# Nanobody variants against a PemK/MazF family toxin

The target is a type II toxin-antitoxin system PemK/MazF family toxin from Levilactobacillus parabrevis.

Target sequence: METNEIAIVYLAFTQSSGGKRRPVIVIDDFSKDLLCYPVTTKYAEKSTRIRKNYLEIVDWQAANLDKPSWIDVGTMYRLDKTLQMKIKKIGKLSVADIWRLAMFTREHESGM

Starting nanobody sequence: QVQLQESGGGLVQAGGSLRLSCAASGRTLSIFAMGWFRQAPGKEREFVAAIDSFDSSTKYVDSVKGRFTISRDNSKNTVYLEMNSLKPEDTAVYYCGASTNVDVDDPNIKSYSYWGQGTQVTVSS

Folding the sequences together gives this model.
Amino acid sequence: METNEIAIVYLAFTQSSGGKRRPVIVIDDFSKDLLCYPVTTKYAEKSTRIRKNYLEIVDWQAANLDKPSWIDVGTMYRLDKTLQMKIKKIGKLSVADIWRLAMFTREHESGM
Amino acid sequence: QVQLQESGGGLVQAGGSLRLSCAASGRTLSIFAMGWFRQAPGKEREFVAAIDSFDSSTKYVDSVKGRFTISRDNSKNTVYLEMNSLKPEDTAVYYCGASTNVDVDDPNIKSYSYWGQGTQVTVSS
Repeated sequence: METNEIAIVYLAFTQSSGGKRRPVIVIDDFSKDLLCYPVTTKYAEKSTRIRKNYLEIVDWQAANLDKPSWIDVGTMYRLDKTLQMKIKKIGKLSVADIWRLAMFTREHESGM
Repeated sequence: QVQLQESGGGLVQAGGSLRLSCAASGRTLSIFAMGWFRQAPGKEREFVAAIDSFDSSTKYVDSVKGRFTISRDNSKNTVYLEMNSLKPEDTAVYYCGASTNVDVDDPNIKSYSYWGQGTQVTVSS
């Protein structure tokens, strides 16, 4: 996986068939771990405090997403690649959205 | 981004069988959850069956369990609905839907973003 790629992580249920699909933005792909931000469509129903961490993916169609979507930079997943999970690349952020993400994460780290 | 086309509908007697196909173009189905929905005259479109690309898990509405089977063939970029023991109540336009959206914990019509134009199934007594 490459930085700024969009992937679906599939986490199978432990007690039944099926699982949950979770889109993510790849931050870094290490030998044992995948660092990523979650992607969500559930922006409007979140509190103002939570929405401060959400960056709109302006070019979501070019990124092969189905719906308007946001990146949650307030939550970083460190996914253990040795566990039973399935990962499929679906797209990549546009150049413009890569720049928006870089600026947004710098402001977020500085306390905005 | 994906275009869906249903086929295989027609007129069939009660107790008969049909196989519907949903061919996709523009993008591979390997990243999608796929579903079949149907709409009878004067009614809202309702869920029939769904299949996930990651583990081929399936879900069916209770009224079709044991009679209908959803499957996929990634080499043909196609999803199928095998319909057996058809009843007049199964008469409807059948629609194929697709989604990559992971906010779907429970499959429903709102979770599907791409739709075909539908194929008519008519079951006579």

All structures and binding outcomes here are computed predictions, with no experimental measurements behind them.

1. With p.Val102Pro and p.Pro107Ser, both in CDR3, the nanobody scores far below the starting sequence, which remains the working design. Val102 only grazes target Arg21 and Pro107 makes no consistent contact, yet the variant cannot be placed reliably on the toxin. Proline restricts the backbone, so adding one and removing another may reshape the loop.

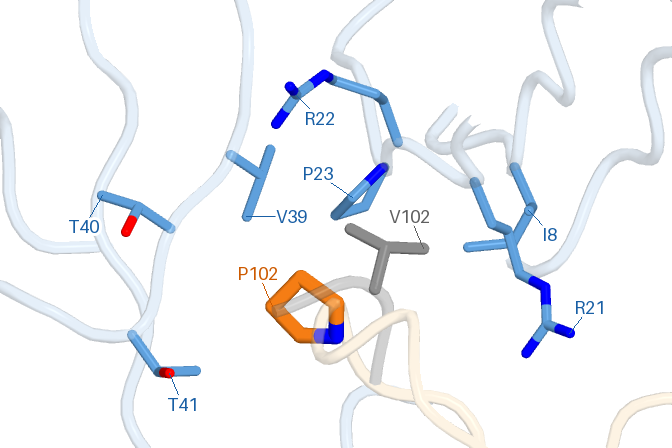
The p.Val102Pro edit near target Ile8, Arg21 and Pro23, with the old side chain in gray, the new one in orange and target residues in blue. Throughout, dashed lines are the polar contacts of just the one model drawn; some don't hold up in repeat predictions, and the text doesn't count them.

2. Pairing p.Ser53Trp in CDR2 with p.Asn101Asp in CDR3 is expected to hurt greatly. Ser53 lightly contacts target Arg21 and Lys88, while Asn101 brushes target Arg21, Thr41 and Asp66. No dependable complex emerges, so the effects of the bulky indole and the added negative charge cannot be separated here.

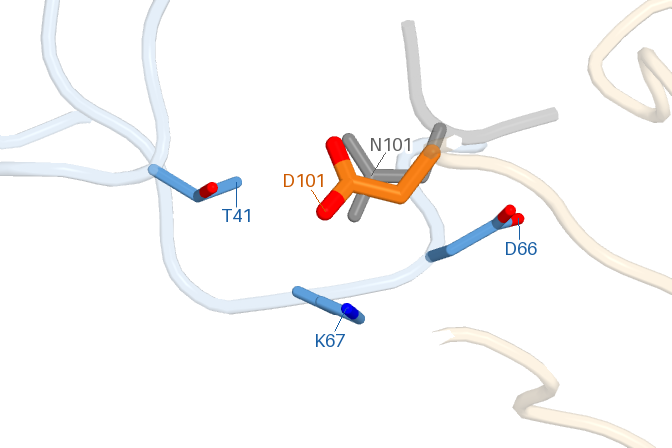
The p.Asn101Asp edit, overlaid on the working design's pose, with target Thr41, Asp66 and Lys67.

3. The CDR3 edits p.Thr100Glu and p.Ser113Tyr make predicted binding much weaker. Both original residues rest against target Asp66, and Thr100 hydrogen-bonds to it through backbone and side chain. The new contacts are uncertain, but a glutamate this close to an aspartate would plausibly be repelled.

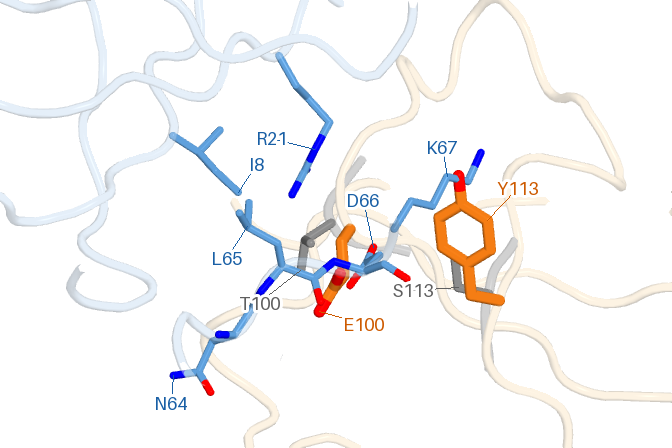
The p.Thr100Glu and p.Ser113Tyr edits, overlaid on the working design's pose, near target Asn64, Asp66 and Lys67.

4. For p.Ser30Asn in CDR1 with p.Phe54Tyr in CDR2, predicted affinity is lower. The Ser30 backbone hydrogen-bonds to target Lys88, and Phe54 nestles among target Ile8, Tyr10, Arg21, Lys86 and Lys88. An added hydroxyl may fit poorly where the ring meets these side chains, although the variant's placement is too uncertain to confirm this.

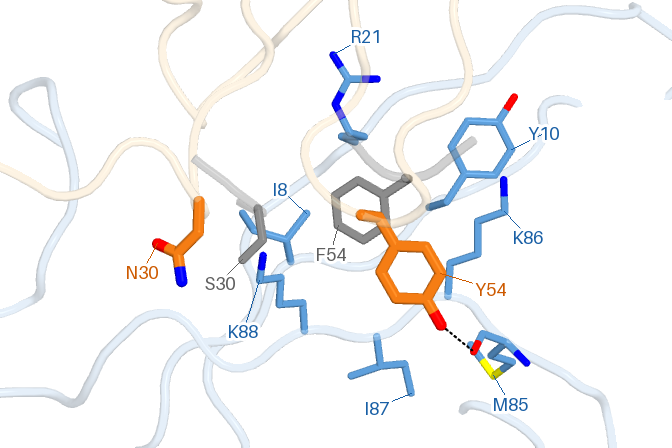
The p.Phe54Tyr and p.Ser30Asn edits with target Ile8, Tyr10, Lys86 and Lys88.

5. Together, p.Ile31Asp in CDR1 and p.Thr100Lys in CDR3 are predicted to be very harmful. Ile31 lies against target Ile90, a hydrophobic contact that aspartate is ill suited to keep. Lysine could complement target Asp66 in charge, but may be too long to reproduce the close hydrogen bonding of Thr100. The variant has no clear binding mode.

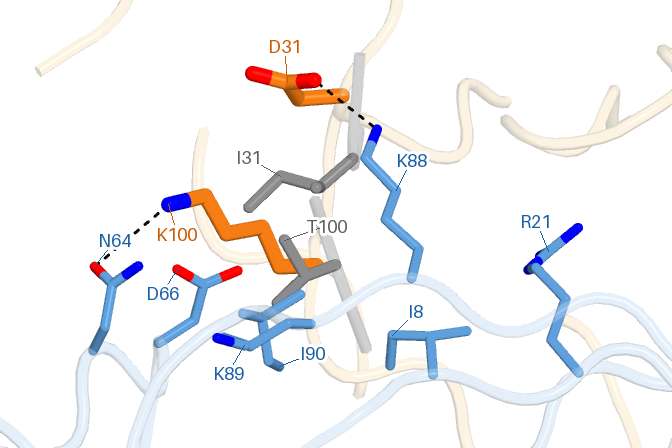
The p.Thr100Lys and p.Ile31Asp edits with target Arg21, Asp66 and Ile90.

6. A variant carrying p.Ile31Gln in CDR1 and p.Ser111Asp in CDR3 scores below the working design. A polar side chain again replaces the isoleucine beside target Ile90, while Ser111 has only marginal contact with target Lys67. Lost hydrophobic packing is a reasonable guess, with no trustworthy model of the new interface to check it against.

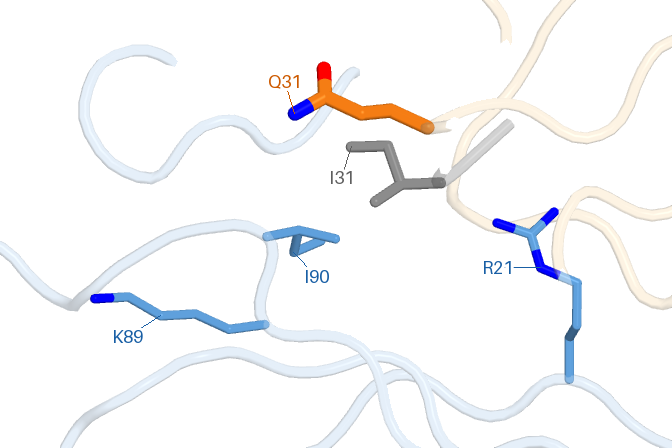
The p.Ile31Gln edit beside target Arg21, Lys89 and Ile90.

7. Introducing p.Ala33Tyr in CDR1 and p.Ser99His in CDR3 is expected to hurt. Ala33 just reaches target Arg21, and Ser99 hydrogen-bonds to target Asp66. Where the replacements sit is unresolved, but rings at these small positions could crowd the interface or cost the serine's hydrogen bond.

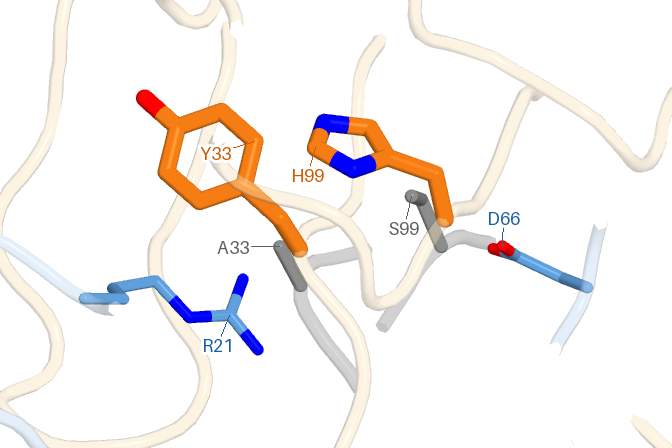
The p.Ser99His and p.Ala33Tyr edits with target Arg21 and Asp66.

8. After p.Asp52Asn in CDR2 and p.Tyr114His in CDR3, predicted affinity is much lower. Asp52 forms a salt bridge with target Arg21, and Tyr114 leans on target Asp66; the variant finds no convincing position. Asparagine keeps the shape of aspartate without its charge, so losing the salt bridge is a likely contributor, though the histidine may also matter.

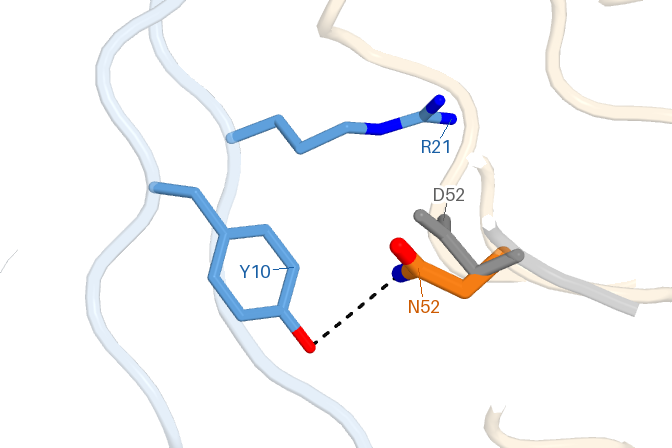
The p.Asp52Asn edit next to target Tyr10 and Arg21.

9. The neighboring CDR2 edits p.Phe54Leu and p.Asp55Leu score far below the working design. Both original residues contact target Tyr10, Asp55 with a hydrogen bond. Leucine offers neither the broad aromatic face of phenylalanine nor the polar tip of aspartate, which may be why no well-defined complex is predicted.

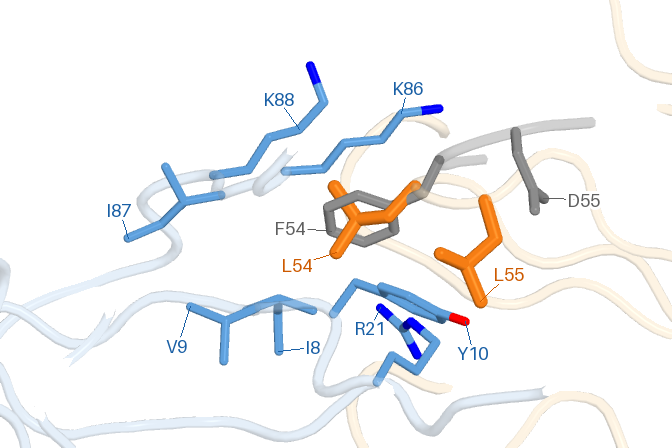
The p.Phe54Leu and p.Asp55Leu edits with target Ile8, Tyr10, Lys86 and Lys88.

10. With p.Asp105Ser and p.Ser111Thr in CDR3, predicted binding is weaker. Asp105 skims target Lys20 and Ser111 skims target Lys67, and the variant's own contacts cannot be assigned. Such faint interactions do not explain the result.

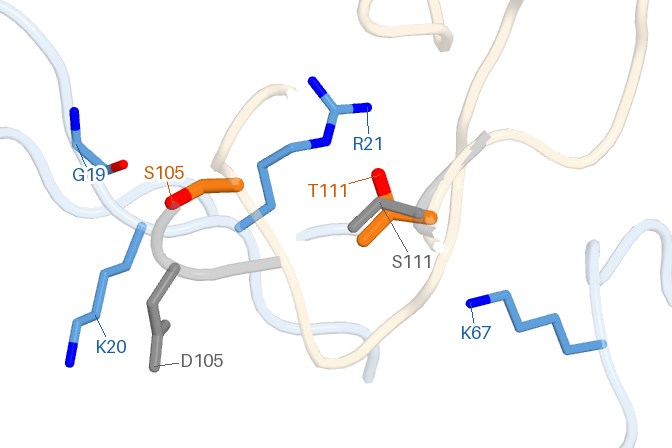
The p.Asp105Ser and p.Ser111Thr edits, overlaid on the working design's pose, near target Lys20 and Lys67.

11. Combining p.Phe54Tyr in CDR2 with p.Tyr114Asn in CDR3 is predicted to be strongly harmful. The edits add a hydroxyl to the ring near target Ile8 and Tyr10 and remove the ring beside target Asp66, leaving the docking uncertain. Variant 4 shares Tyr54 and loses less, which suggests that the accompanying edit affects the size of the drop.

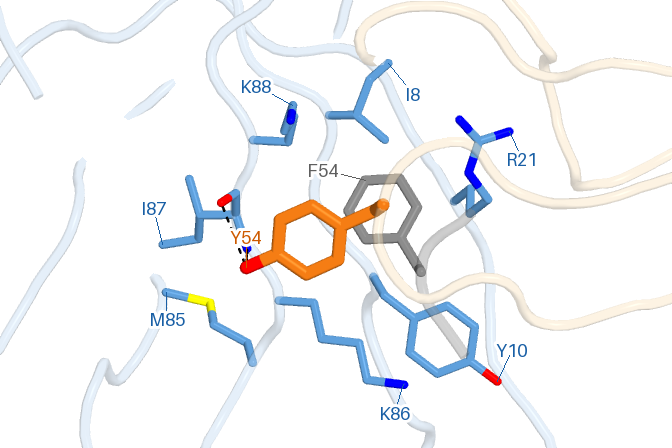
The p.Phe54Tyr edit among target Ile8, Tyr10, Arg21, Lys86 and Lys88.

12. The edits p.Ser57Gln in CDR2 and p.Val102Trp in CDR3 lower the predicted affinity. Ser57 sits at the fringe of target Tyr10 and Gly18, and Val102 at the fringe of target Arg21. Both replacements are larger and might not fit, but no reliable structure is available to show a clash.

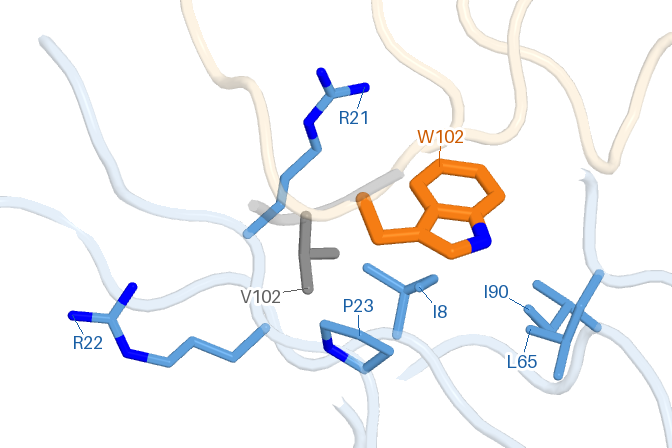
The p.Val102Trp edit with target Ile8, Arg21, Pro23 and Leu65.

13. With p.Asn101Asp and p.Asp106Tyr in CDR3, predicted binding is much stronger, and this variant becomes the working design. Where Asn101 made only glancing contacts, Asp101 lies against target Lys67 and forms a salt bridge with it. Position 106 goes from no lasting contact to a light touch on target Arg21. The nanobody also shifts: its Phe32 now meets target Ile8 and Ile90, and its Asp52 hydrogen-bonds to target Tyr10. In exchange, Arg27 leaves target Asn64, and the backbone hydrogen bonds from Ser30 to target Lys88 and from Ile31 to target Arg21 disappear. The salt bridge is an appealing explanation, but variant 2 also carries Asp101. Either Trp53 masks its benefit there, or the gain depends on the edit at position 106.

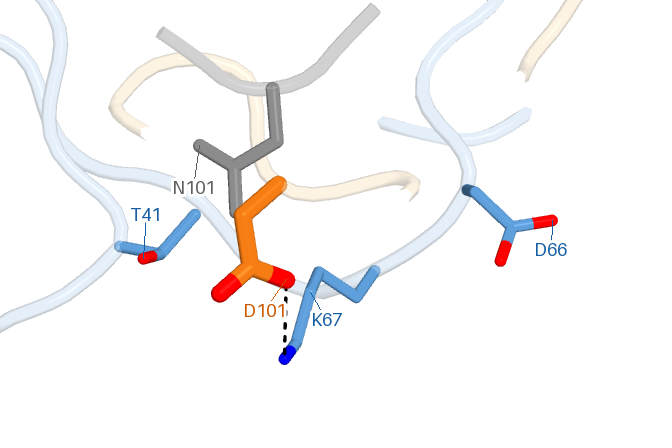
The p.Asn101Asp edit with target Thr41, Asp66 and Lys67.

14. Adding p.Asp103Lys and p.Ser113Arg in CDR3 is expected to hurt badly, and neither is kept. In the shifted pose, Asp103 hydrogen-bonds to target Thr40 and Thr41 and forms a salt bridge with target Lys42, while Ser113 only brushes target Lys67. The variant has no secure placement. Reversing the charge at 103 probably turns attraction into repulsion, and Arg113 may bring further positive charge near a lysine.

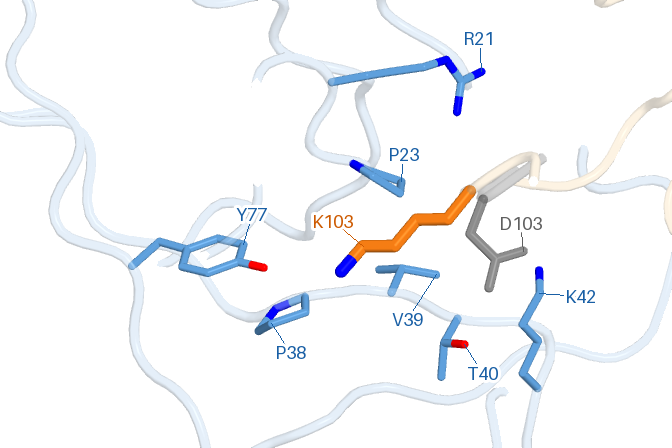
The p.Asp103Lys edit, overlaid on the working design's pose, near target Pro23, Thr40 and Lys42.

15. The CDR1 pair p.Leu29Gln and p.Phe32Tyr scores above the working design and is carried forward. Neither leucine nor glutamine at 29 makes a persistent target contact, and Tyr32 keeps the ring's packing against target Ile8 and Ile90. The differences appear in CDR3. Asp101 gains packing and a hydrogen bond with target Thr41, and Asp103 takes over from Val102 against target Pro23. Meanwhile Asp103 loses a hydrogen bond to target Thr41, and Tyr114 loses one to target Asp66. The edits may act indirectly by adjusting how the loops settle; their own contacts do not account for the gain.

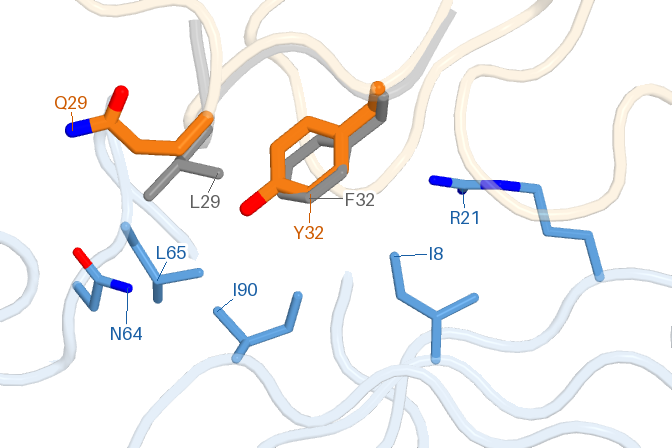
The p.Phe32Tyr and p.Leu29Gln edits with target Ile8, Leu65 and Ile90.

16. When p.Asp55Leu in CDR2 joins p.Asp103Tyr in CDR3, predicted affinity is far lower than for the new working design. Asp55 rests on target Tyr10, and Asp103 fits against target Pro23, Thr40 and Thr41 while pairing with target Lys42. The new arrangement is undetermined, but tyrosine cannot form that salt bridge and is probably too bulky for the site.

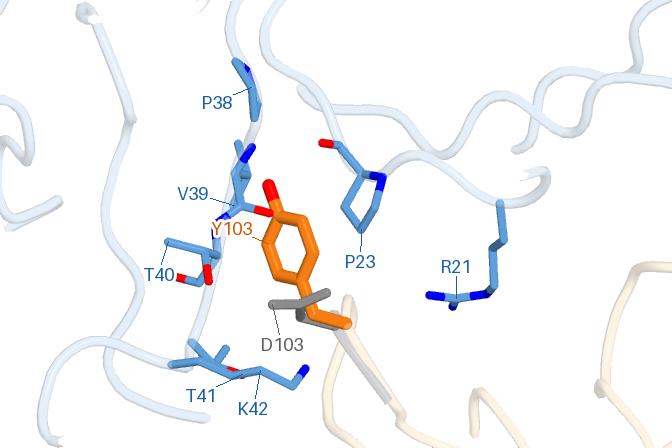
The p.Asp103Tyr edit, overlaid on the working design's pose, with target Pro23, Thr40, Thr41 and Lys42.

17. A variant with p.Phe54Leu in CDR2 and p.Asp103Tyr in CDR3 scores far below the working design. Phe54 spans target Tyr10, Lys86, Ile87 and Lys88, a surface that leucine would probably cover less well, and Tyr103 again removes the charge facing target Lys42. No credible complex is predicted, and either edit or both could be responsible.

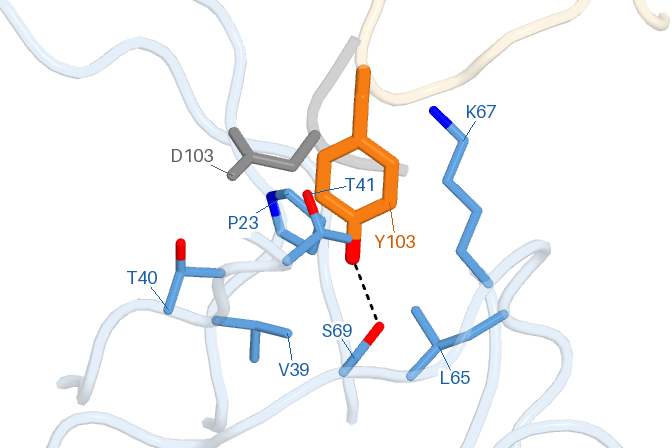
The p.Asp103Tyr edit with target Pro23, Thr40, Thr41 and Lys67.

The best design overall is variant 15, which carries p.Leu29Gln, p.Phe32Tyr, p.Asn101Asp and p.Asp106Tyr. It scores far above the starting nanobody, and its interface is modelled with confidence.

Final sequence: QVQLQESGGGLVQAGGSLRLSCAASGRTQSIYAMGWFRQAPGKEREFVAAIDSFDSSTKYVDSVKGRFTISRDNSKNTVYLEMNSLKPEDTAVYYCGASTDVDVDYPNIKSYSYWGQGTQVTVSS

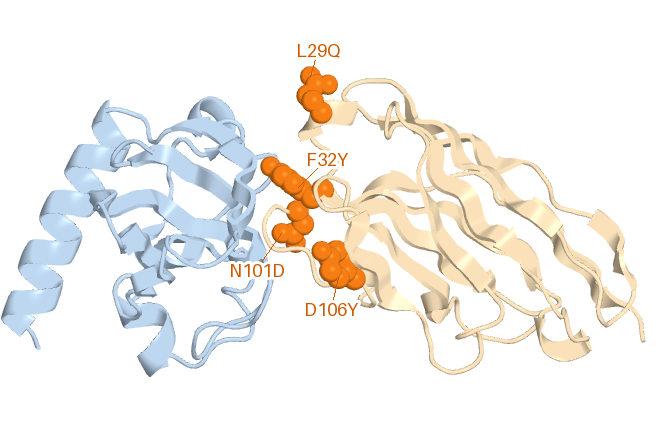
The whole final complex, with the target in pale blue, the nanobody in pale orange and side chains that differ from the start as orange spheres.

The predictions favor aspartates facing the toxin's basic residues: binder Asp52 at target Arg21, Asp101 at target Lys67 and Asp103 at target Lys42, with the CDR3 pair also hydrogen-bonding along target Thr40 and Thr41. They favor aromatic rings at binder position 32, against target Ile8 and Ile90, and at 54, where phenylalanine covers target Tyr10 and Lys86 to Lys88. Compact binder residues complete the interface: Asp55 beside target Tyr10, Thr100 hydrogen-bonded to target Asp66, and hydrophobic Val102 against target Ile8 and Leu65.

They disfavor variants that remove the binder's acids at 52, 55 or 103, replace Phe54 with leucine or tyrosine, put a long charged residue at 100, or put proline or tryptophan at 102. Because every variant changes two residues at once, these preferences for individual positions remain inferences.